# Substitutions in a minibinder against a DUF4375 domain protein

The starting design is a helical minibinder of 63 residues that lies against a mostly helical surface of its target, a DUF4375 domain-containing protein from Pseudoalteromonas ulvae. All structures and binding outcomes here are computed predictions, not laboratory measurements.

Target sequence: MYNSSAPSWLYEGSADYLAYEALLSLQSIPQSHYDFFLSTQYEECESALKQKALNNVDNTEYFFAAYSCGRIIFHAMSYQFNENDQFDFWNKLVRSSPVSGYSIEEFKNLITTNSKTNKLYDDFKKVTTSEQYALGAFRMLVGSIDIISTKK

Starting design: MEELLKRIEGYPPEEVIEELIEYIRENRDPEAIIYLFKYLRREGLIDPDVYDEILERLKEALR

The binder docks through helices 3 and 4 and the loop between them. On helix 3, Pro30, Ile33, Ile34 and Phe37 cover a hydrophobic stretch of the target from Ala19 to Ile29, while Lys38 and Arg41 add polar contacts. The binder's Ile46, Pro48 and Tyr51 gather around target Trp90. Farther along helix 4, Leu55, Leu58 and Leu62 all meet target Leu26.

Each mutant is made from, and compared with, the best design so far, called the parent.

## Phe37→Leu

Phe37 lays its ring over target Ala19 and Ala22. With leucine here, the mutant ranks far worse, and no reliable bound arrangement emerges. Alanines offer a shallow surface that a flat ring may cover better than leucine's forked tip, though this does not show that a ring is required.

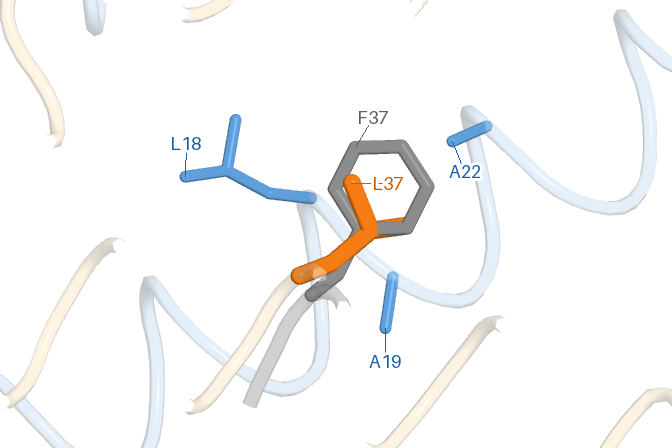
Phe37→Leu, with the old side chain in gray, the new one in orange, and target Leu18, Ala19 and Ala22 in blue. The close-ups each come from a single predicted structure, whose polar contacts are dashed; the text follows the consensus of the predictions, so the two can differ.

## Arg42→Pro

Arg42, late in helix 3, has no consistent partner on the target. Proline is predicted to diminish binding. It makes no lasting contact either, but the interface shifts: binder Glu43 and Ile46 pick up target Tyr2 and Leu18, while binder Arg41 loses its hydrogen bond to target Tyr11 and binder Asp49 its salt bridge to target Arg95. Proline lacks the backbone NH that a helix uses for hydrogen bonding, so it probably distorts this turn.

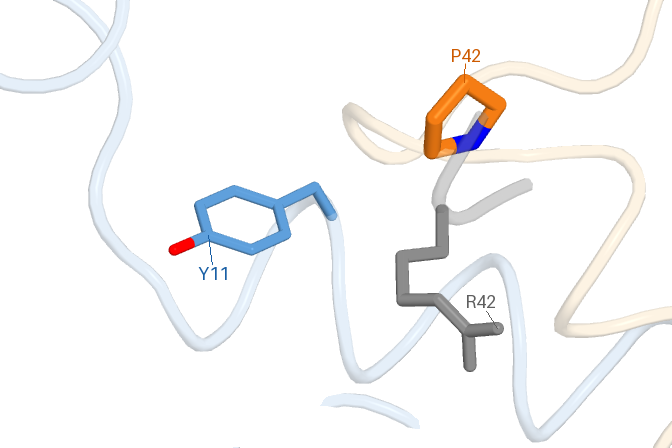
Arg42→Pro, shown with target Tyr11.

## Leu62→Met

Near the end of helix 4, Leu62 rests on target Leu26. The substitution is predicted to be neutral and is not kept. Methionine only grazes target Leu26 and Ser28, which suggests that close packing is dispensable here.

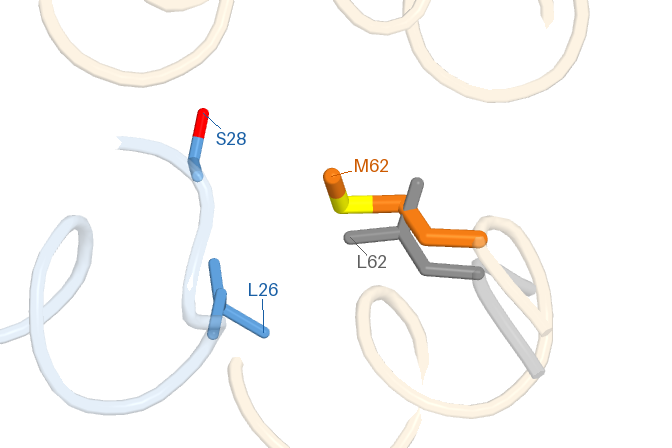
Leu62→Met beside target Leu26 and Ser28.

## Ile33→Phe

Ile33 in helix 3 fits against target Leu23 and Leu26. Phenylalanine is predicted to be strongly deleterious, leaving the binder's placement uncertain. The larger, rigid ring may not fit the space beside those leucines, even though it is hydrophobic too.

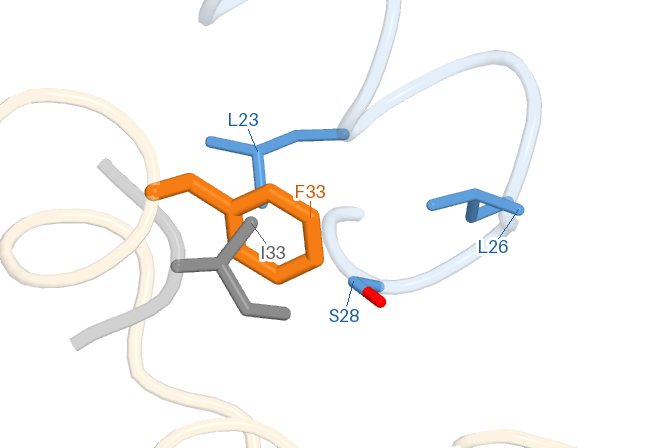
Ile33→Phe with target Leu23, Leu26 and Ser28.

## Leu62→Arg

This substitution puts a charged side chain where Leu62 touches target Leu26. The mutant ranks far worse and has no well-defined docking position. Since methionine is tolerated with little contact, the likely problem is the charge near a hydrophobic patch, more than the loss of leucine's packing.

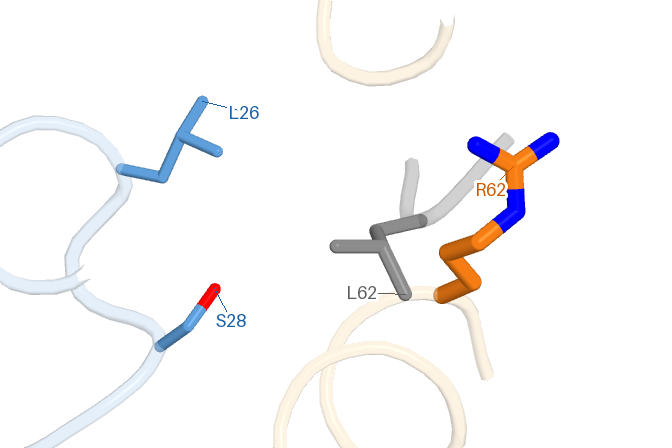
Leu62→Arg near target Leu26 and Ser28.

## Tyr51→Trp

Tyr51, on helix 4, nestles among target Leu18, Ala22, Phe87 and Trp90 and hydrogen-bonds to the target backbone at Leu18 and Ala22. Tryptophan is predicted to diminish binding sharply. The complex can no longer be modelled with confidence, plausibly because the fused rings are too large for this pocket.

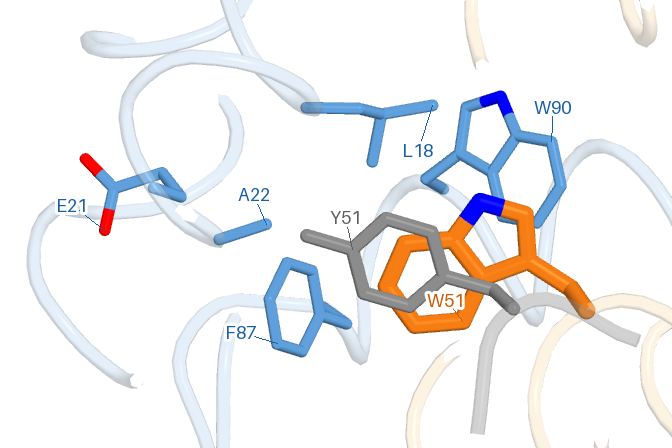
Tyr51→Trp among target Leu18, Glu21, Ala22, Phe87 and Trp90.

## Tyr51→Glu

Glutamate replaces the same ring, which lies against target Phe87 and Trp90, with a flexible acidic side chain. This mutant ranks far worse, without a dependable bound structure. Burying a carboxylate among hydrophobic residues is probably costly, and nearby target Glu21 may add repulsion.

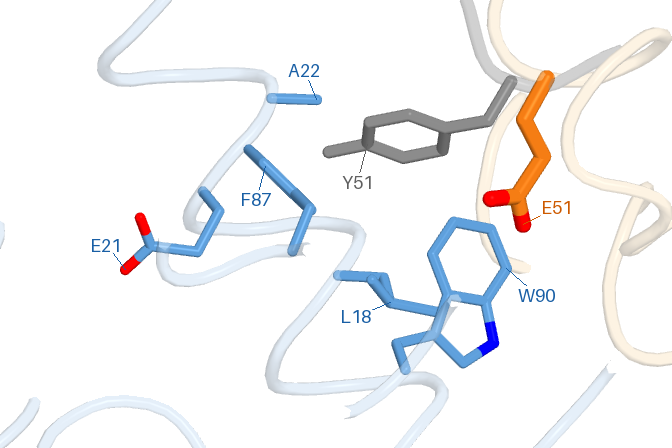
Tyr51→Glu laid onto the parent's pose, with target Leu18, Glu21, Ala22, Phe87 and Trp90.

## Tyr51→His

Histidine offers a smaller ring where Tyr51 fills its pocket and bonds to the target backbone. The mutant ranks about level with the parent, which stays. His51 still touches target Phe87 and Trp90 but lacks the backbone hydrogen bonds, and binder Arg41 loses its bond to target Tyr11. Taken together, the substitutions here suggest that a ring of modest size matters more than tyrosine's hydroxyl.

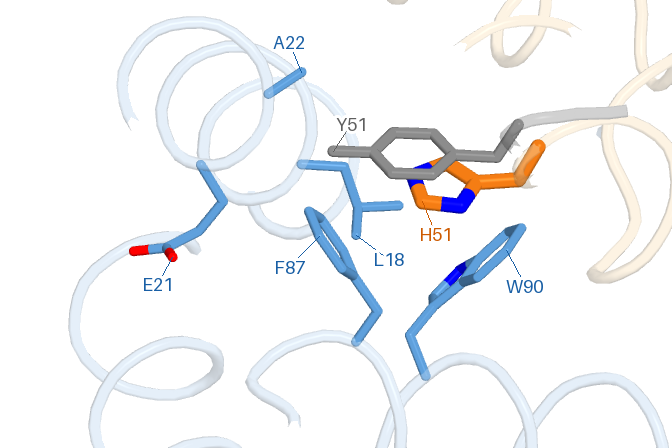
Tyr51→His among target Leu18, Glu21, Ala22, Phe87 and Trp90.

## Gly44→Leu

Gly44, in the loop after helix 3, just brushes target Met1. Leucine is predicted to be deleterious. It finds no stable partner, and although binder Leu45 now meets target Met1, binder Ile46 leaves target Trp90 and binder Tyr51 loses its bond to target Ala22. Glycine allows backbone angles that leucine disfavors, so the loop may be forced into another shape.

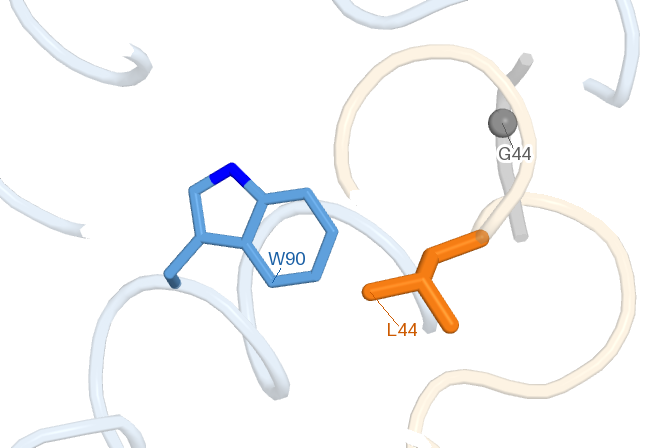
Gly44→Leu with target Trp90, the parent binder laid onto the mutant's pose.

## Pro48→Phe

Early in helix 4, Pro48 tucks against target Trp90, Asn91 and Val94. The phenylalanine mutant ranks worse. Of those partners it keeps only Asn91, and binder Tyr51 loses its hold on target Ala22 and Trp90. The bulky ring likely props apart surfaces that compact proline lets close.

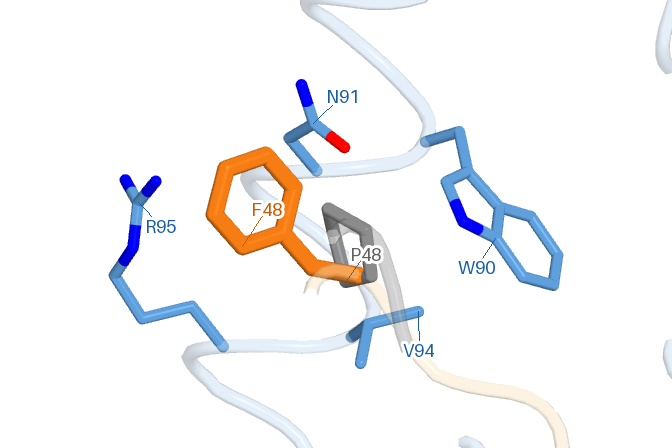
Pro48→Phe with target Trp90, Asn91, Val94 and Arg95.

## Pro30→Ile

Pro30, early in helix 3, contacts target Ile29. Predicted binding is essentially unchanged with isoleucine, so proline stays. The new side chain also reaches target Leu23 and Ser28. Elsewhere, binder Gly44 gains a backbone hydrogen bond with target Met1, and binder Arg41 trades its bond to target Tyr11 for contact with target Glu12. Added contacts need not improve a design's rank.

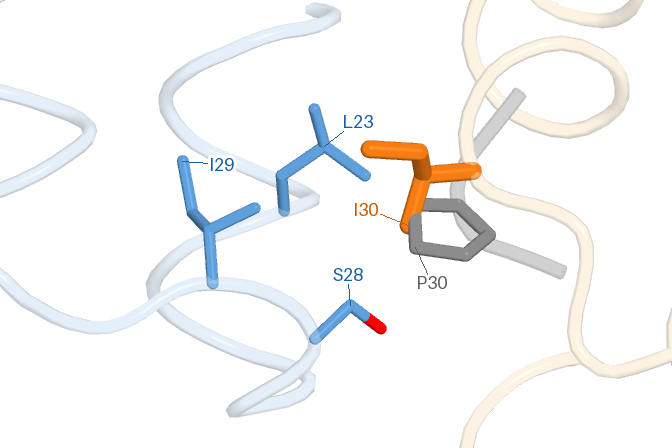
Pro30→Ile beside target Leu23, Ser28 and Ile29.

## Ile34→Val

Ile34 on helix 3 lies against target Tyr20 and Leu23. Shortening it to valine is predicted to be neutral, and the parent stands. Valine keeps both partners and adds target Ala19, although the binder loses links to target Tyr11, Val94 and Arg95 elsewhere. Either β-branched side chain seems to serve.

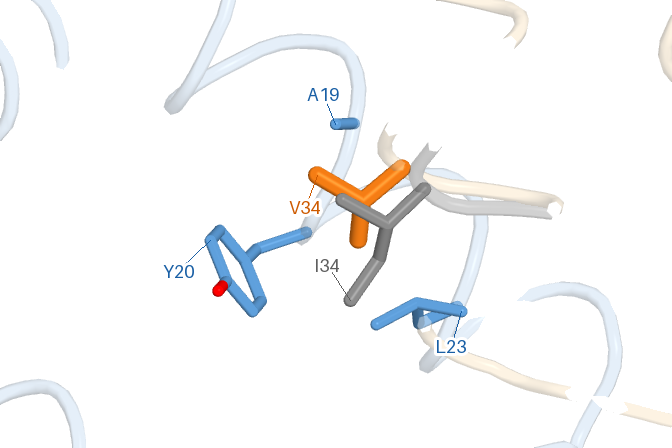
Ile34→Val with target Ala19, Tyr20 and Leu23.

## Arg41→His

Arg41, toward the end of helix 3, leans on target Tyr11 and Ala15 and hydrogen-bonds to that tyrosine's backbone. Histidine is predicted to boost binding greatly, and this mutant becomes the parent.

His41 keeps the contact with target Ala15 and both packs against and hydrogen-bonds to target Tyr102, a loop residue. Binder Ile46 also gains target Val94 and Tyr102, while binder Tyr51 stops packing against target Ala22. A compact ring with polar nitrogens seems well suited to bridging the target's helix and loop, and it has less flexibility to give up than arginine.

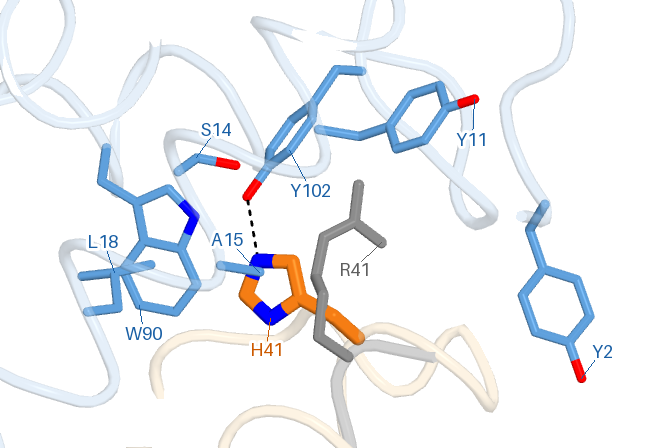
Arg41→His among target Tyr11, Ser14, Ala15, Tyr102 and their neighbors.

## Glu43→Lys

Glu43 ends helix 3 in glancing contact with target Tyr2. With its charge reversed, the design ranks about the same and is not carried forward. Lysine likewise only skims that tyrosine, so charge probably matters little here. Other shifts may offset one another: binder His41 gains a hydrogen bond to target Ser14, for example, while binder Ile46 lets go of target Val94 and Tyr102.

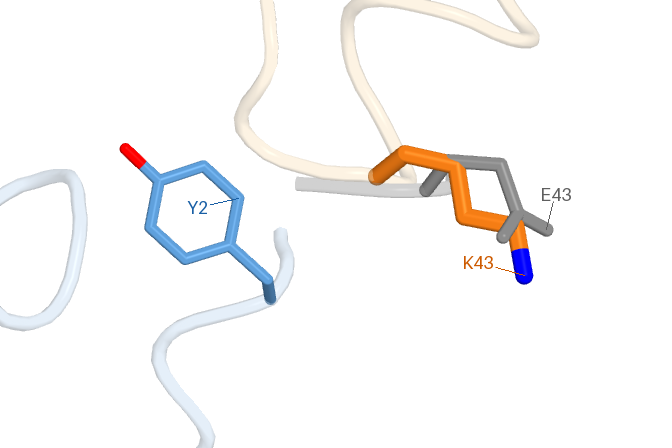
Glu43→Lys near target Tyr2.

## Ile46→Leu

In the parent, loop residue Ile46 touches target Trp90, Val94 and Tyr102. Its isomer leucine is predicted to be beneficial, making Arg41→His + Ile46→Leu the new parent.

Leu46 retains only target Trp90, and the binder's Pro48 and Asp49 lose their links to the target's Val94 and Arg95 region. However, binder Ile34 gains target Ala19, binder His41 hydrogen-bonds to target Ser14, and binder Tyr51 packs against target Ala22 again. Moving the side chain's branch point may let the binder settle onto that target helix. The contacts explain this only partly, since the neutral Glu43→Lys shows some of the same gains.

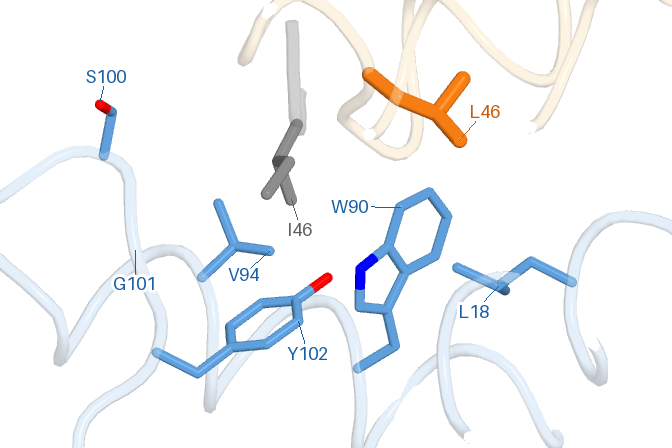
Ile46→Leu with target Leu18, Trp90, Val94 and Ser100 through Tyr102.

## Leu58→Pro

Leu58 reaches target Leu26 from within helix 4. The proline mutant ranks far worse. Pro58 has no persistent contact, and the losses spread to helix 3, where Ile33, Ile34 and His41 stop packing against target Leu26, Ala19 and Tyr102, respectively. Proline probably kinks helix 4 as well as removing a hydrophobic contact.

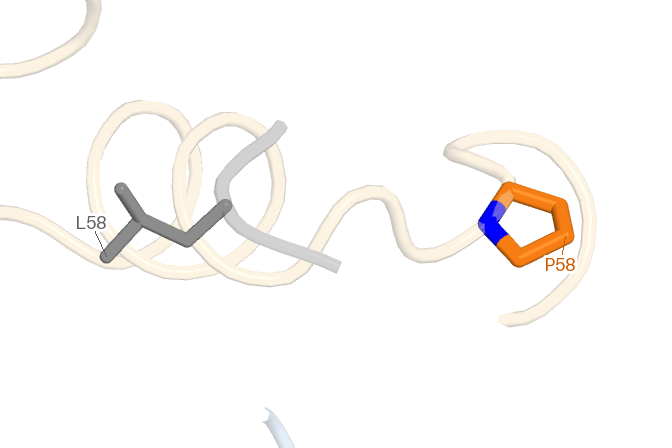
Leu58→Pro, with the parent binder laid onto the mutant's pose and no target residue close enough to draw.

## Phe37→Val

Phe37 still covers target Ala19 and Ala22. Valine is predicted to be neutral and is not adopted. It sits against target Leu18 and Ala19, so a ring is not essential in this parent, and size alone cannot explain the earlier leucine result. Valine's shape may fit better, or His41 and Leu46 may make the interface more forgiving. The different parents leave that question open.

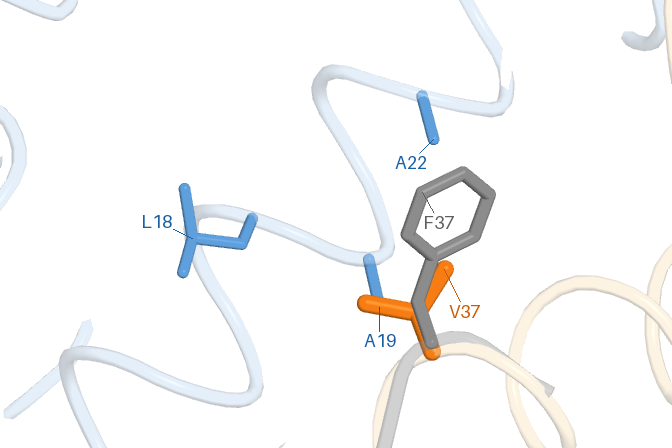
Phe37→Val over target Leu18, Ala19 and Ala22.

## Lys38→Glu

Lys38 on helix 3 lies along target Ala15 and Asp16 and forms a salt bridge with the latter. Glutamate is predicted to diminish binding. It places a negative charge beside that aspartate, likely turning attraction into repulsion, and a new hydrogen bond from binder Arg42 to target Tyr11 does not make up for it.

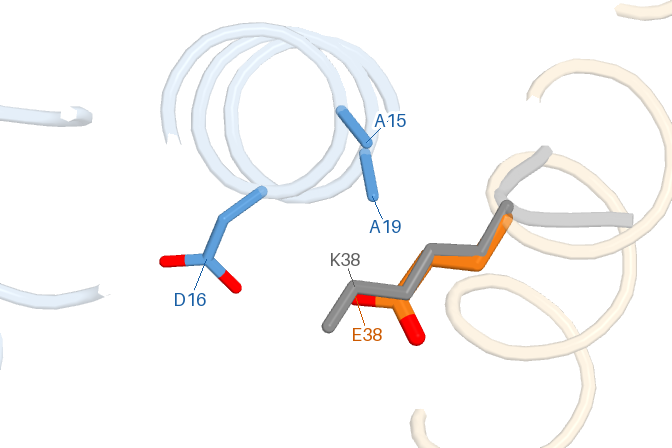
Lys38→Glu beside target Ala15, Asp16 and Ala19.

## Ile34→Val with His41 and Leu46 in place

Ile34 now contacts target Ala19, Tyr20 and Leu23. The valine mutant again ranks alongside its parent, which is retained. It touches the same residues, so isoleucine's extra carbon appears to add little.

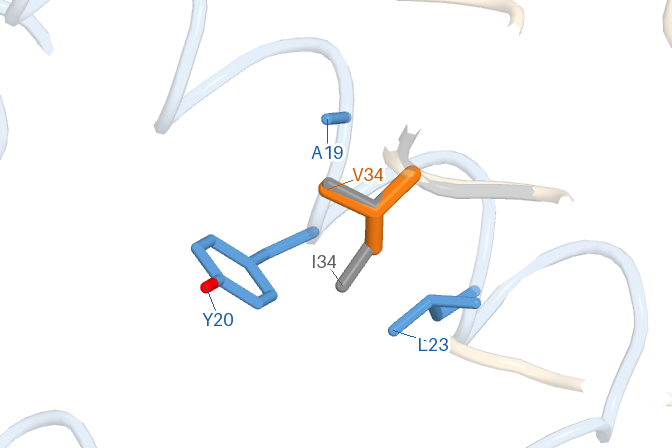
Ile34→Val against target Ala19, Tyr20 and Leu23.

## The final design: Arg41→His + Ile46→Leu

The best design carries Arg41→His + Ile46→Leu. It ranks far better than the starting design, and its interface is predicted with confidence.

Final sequence: MEELLKRIEGYPPEEVIEELIEYIRENRDPEAIIYLFKYLHREGLLDPDVYDEILERLKEALR

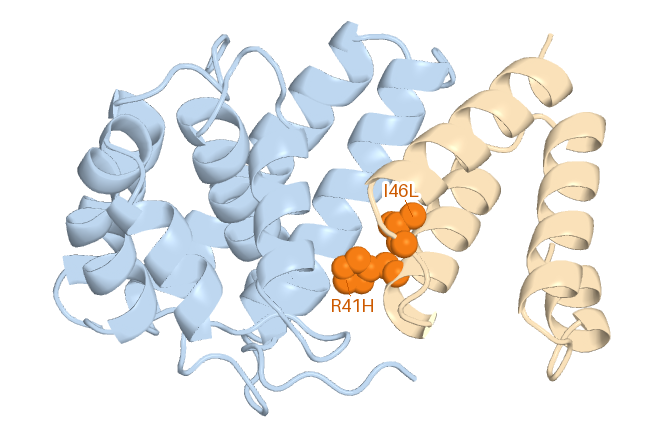
The final complex, with the target in pale blue, the binder in pale orange, and the binder's His41 and Leu46 side chains as orange spheres.

## What this target wants from a binder

The predictions favor a closely fitted hydrophobic face over target Ala19, Ala22, Leu23 and Leu26. On the binder, that means aliphatic side chains such as Ile33, isoleucine or valine at 34, and the leucines of helix 4. Position 37 takes phenylalanine or, at least alongside His41 and Leu46, valine. Around target Trp90, they favor leucine at binder position 46, compact proline at 48, and a ring the size of tyrosine or histidine at 51.

Among polar contacts, the largest predicted gain comes from binder His41, which in the final design hydrogen-bonds to target Ser14 and Tyr102. Binder Lys38 supplies a matching positive charge opposite target Asp16.

The predictions disfavor larger rings at binder positions 33, 48 and 51, acids at 38 and 51, arginine at 62 and, in the starting design, leucine at 37. They also argue for protecting the backbone that presents these side chains, by keeping glycine at 44 and avoiding proline at helical positions 42 and 58.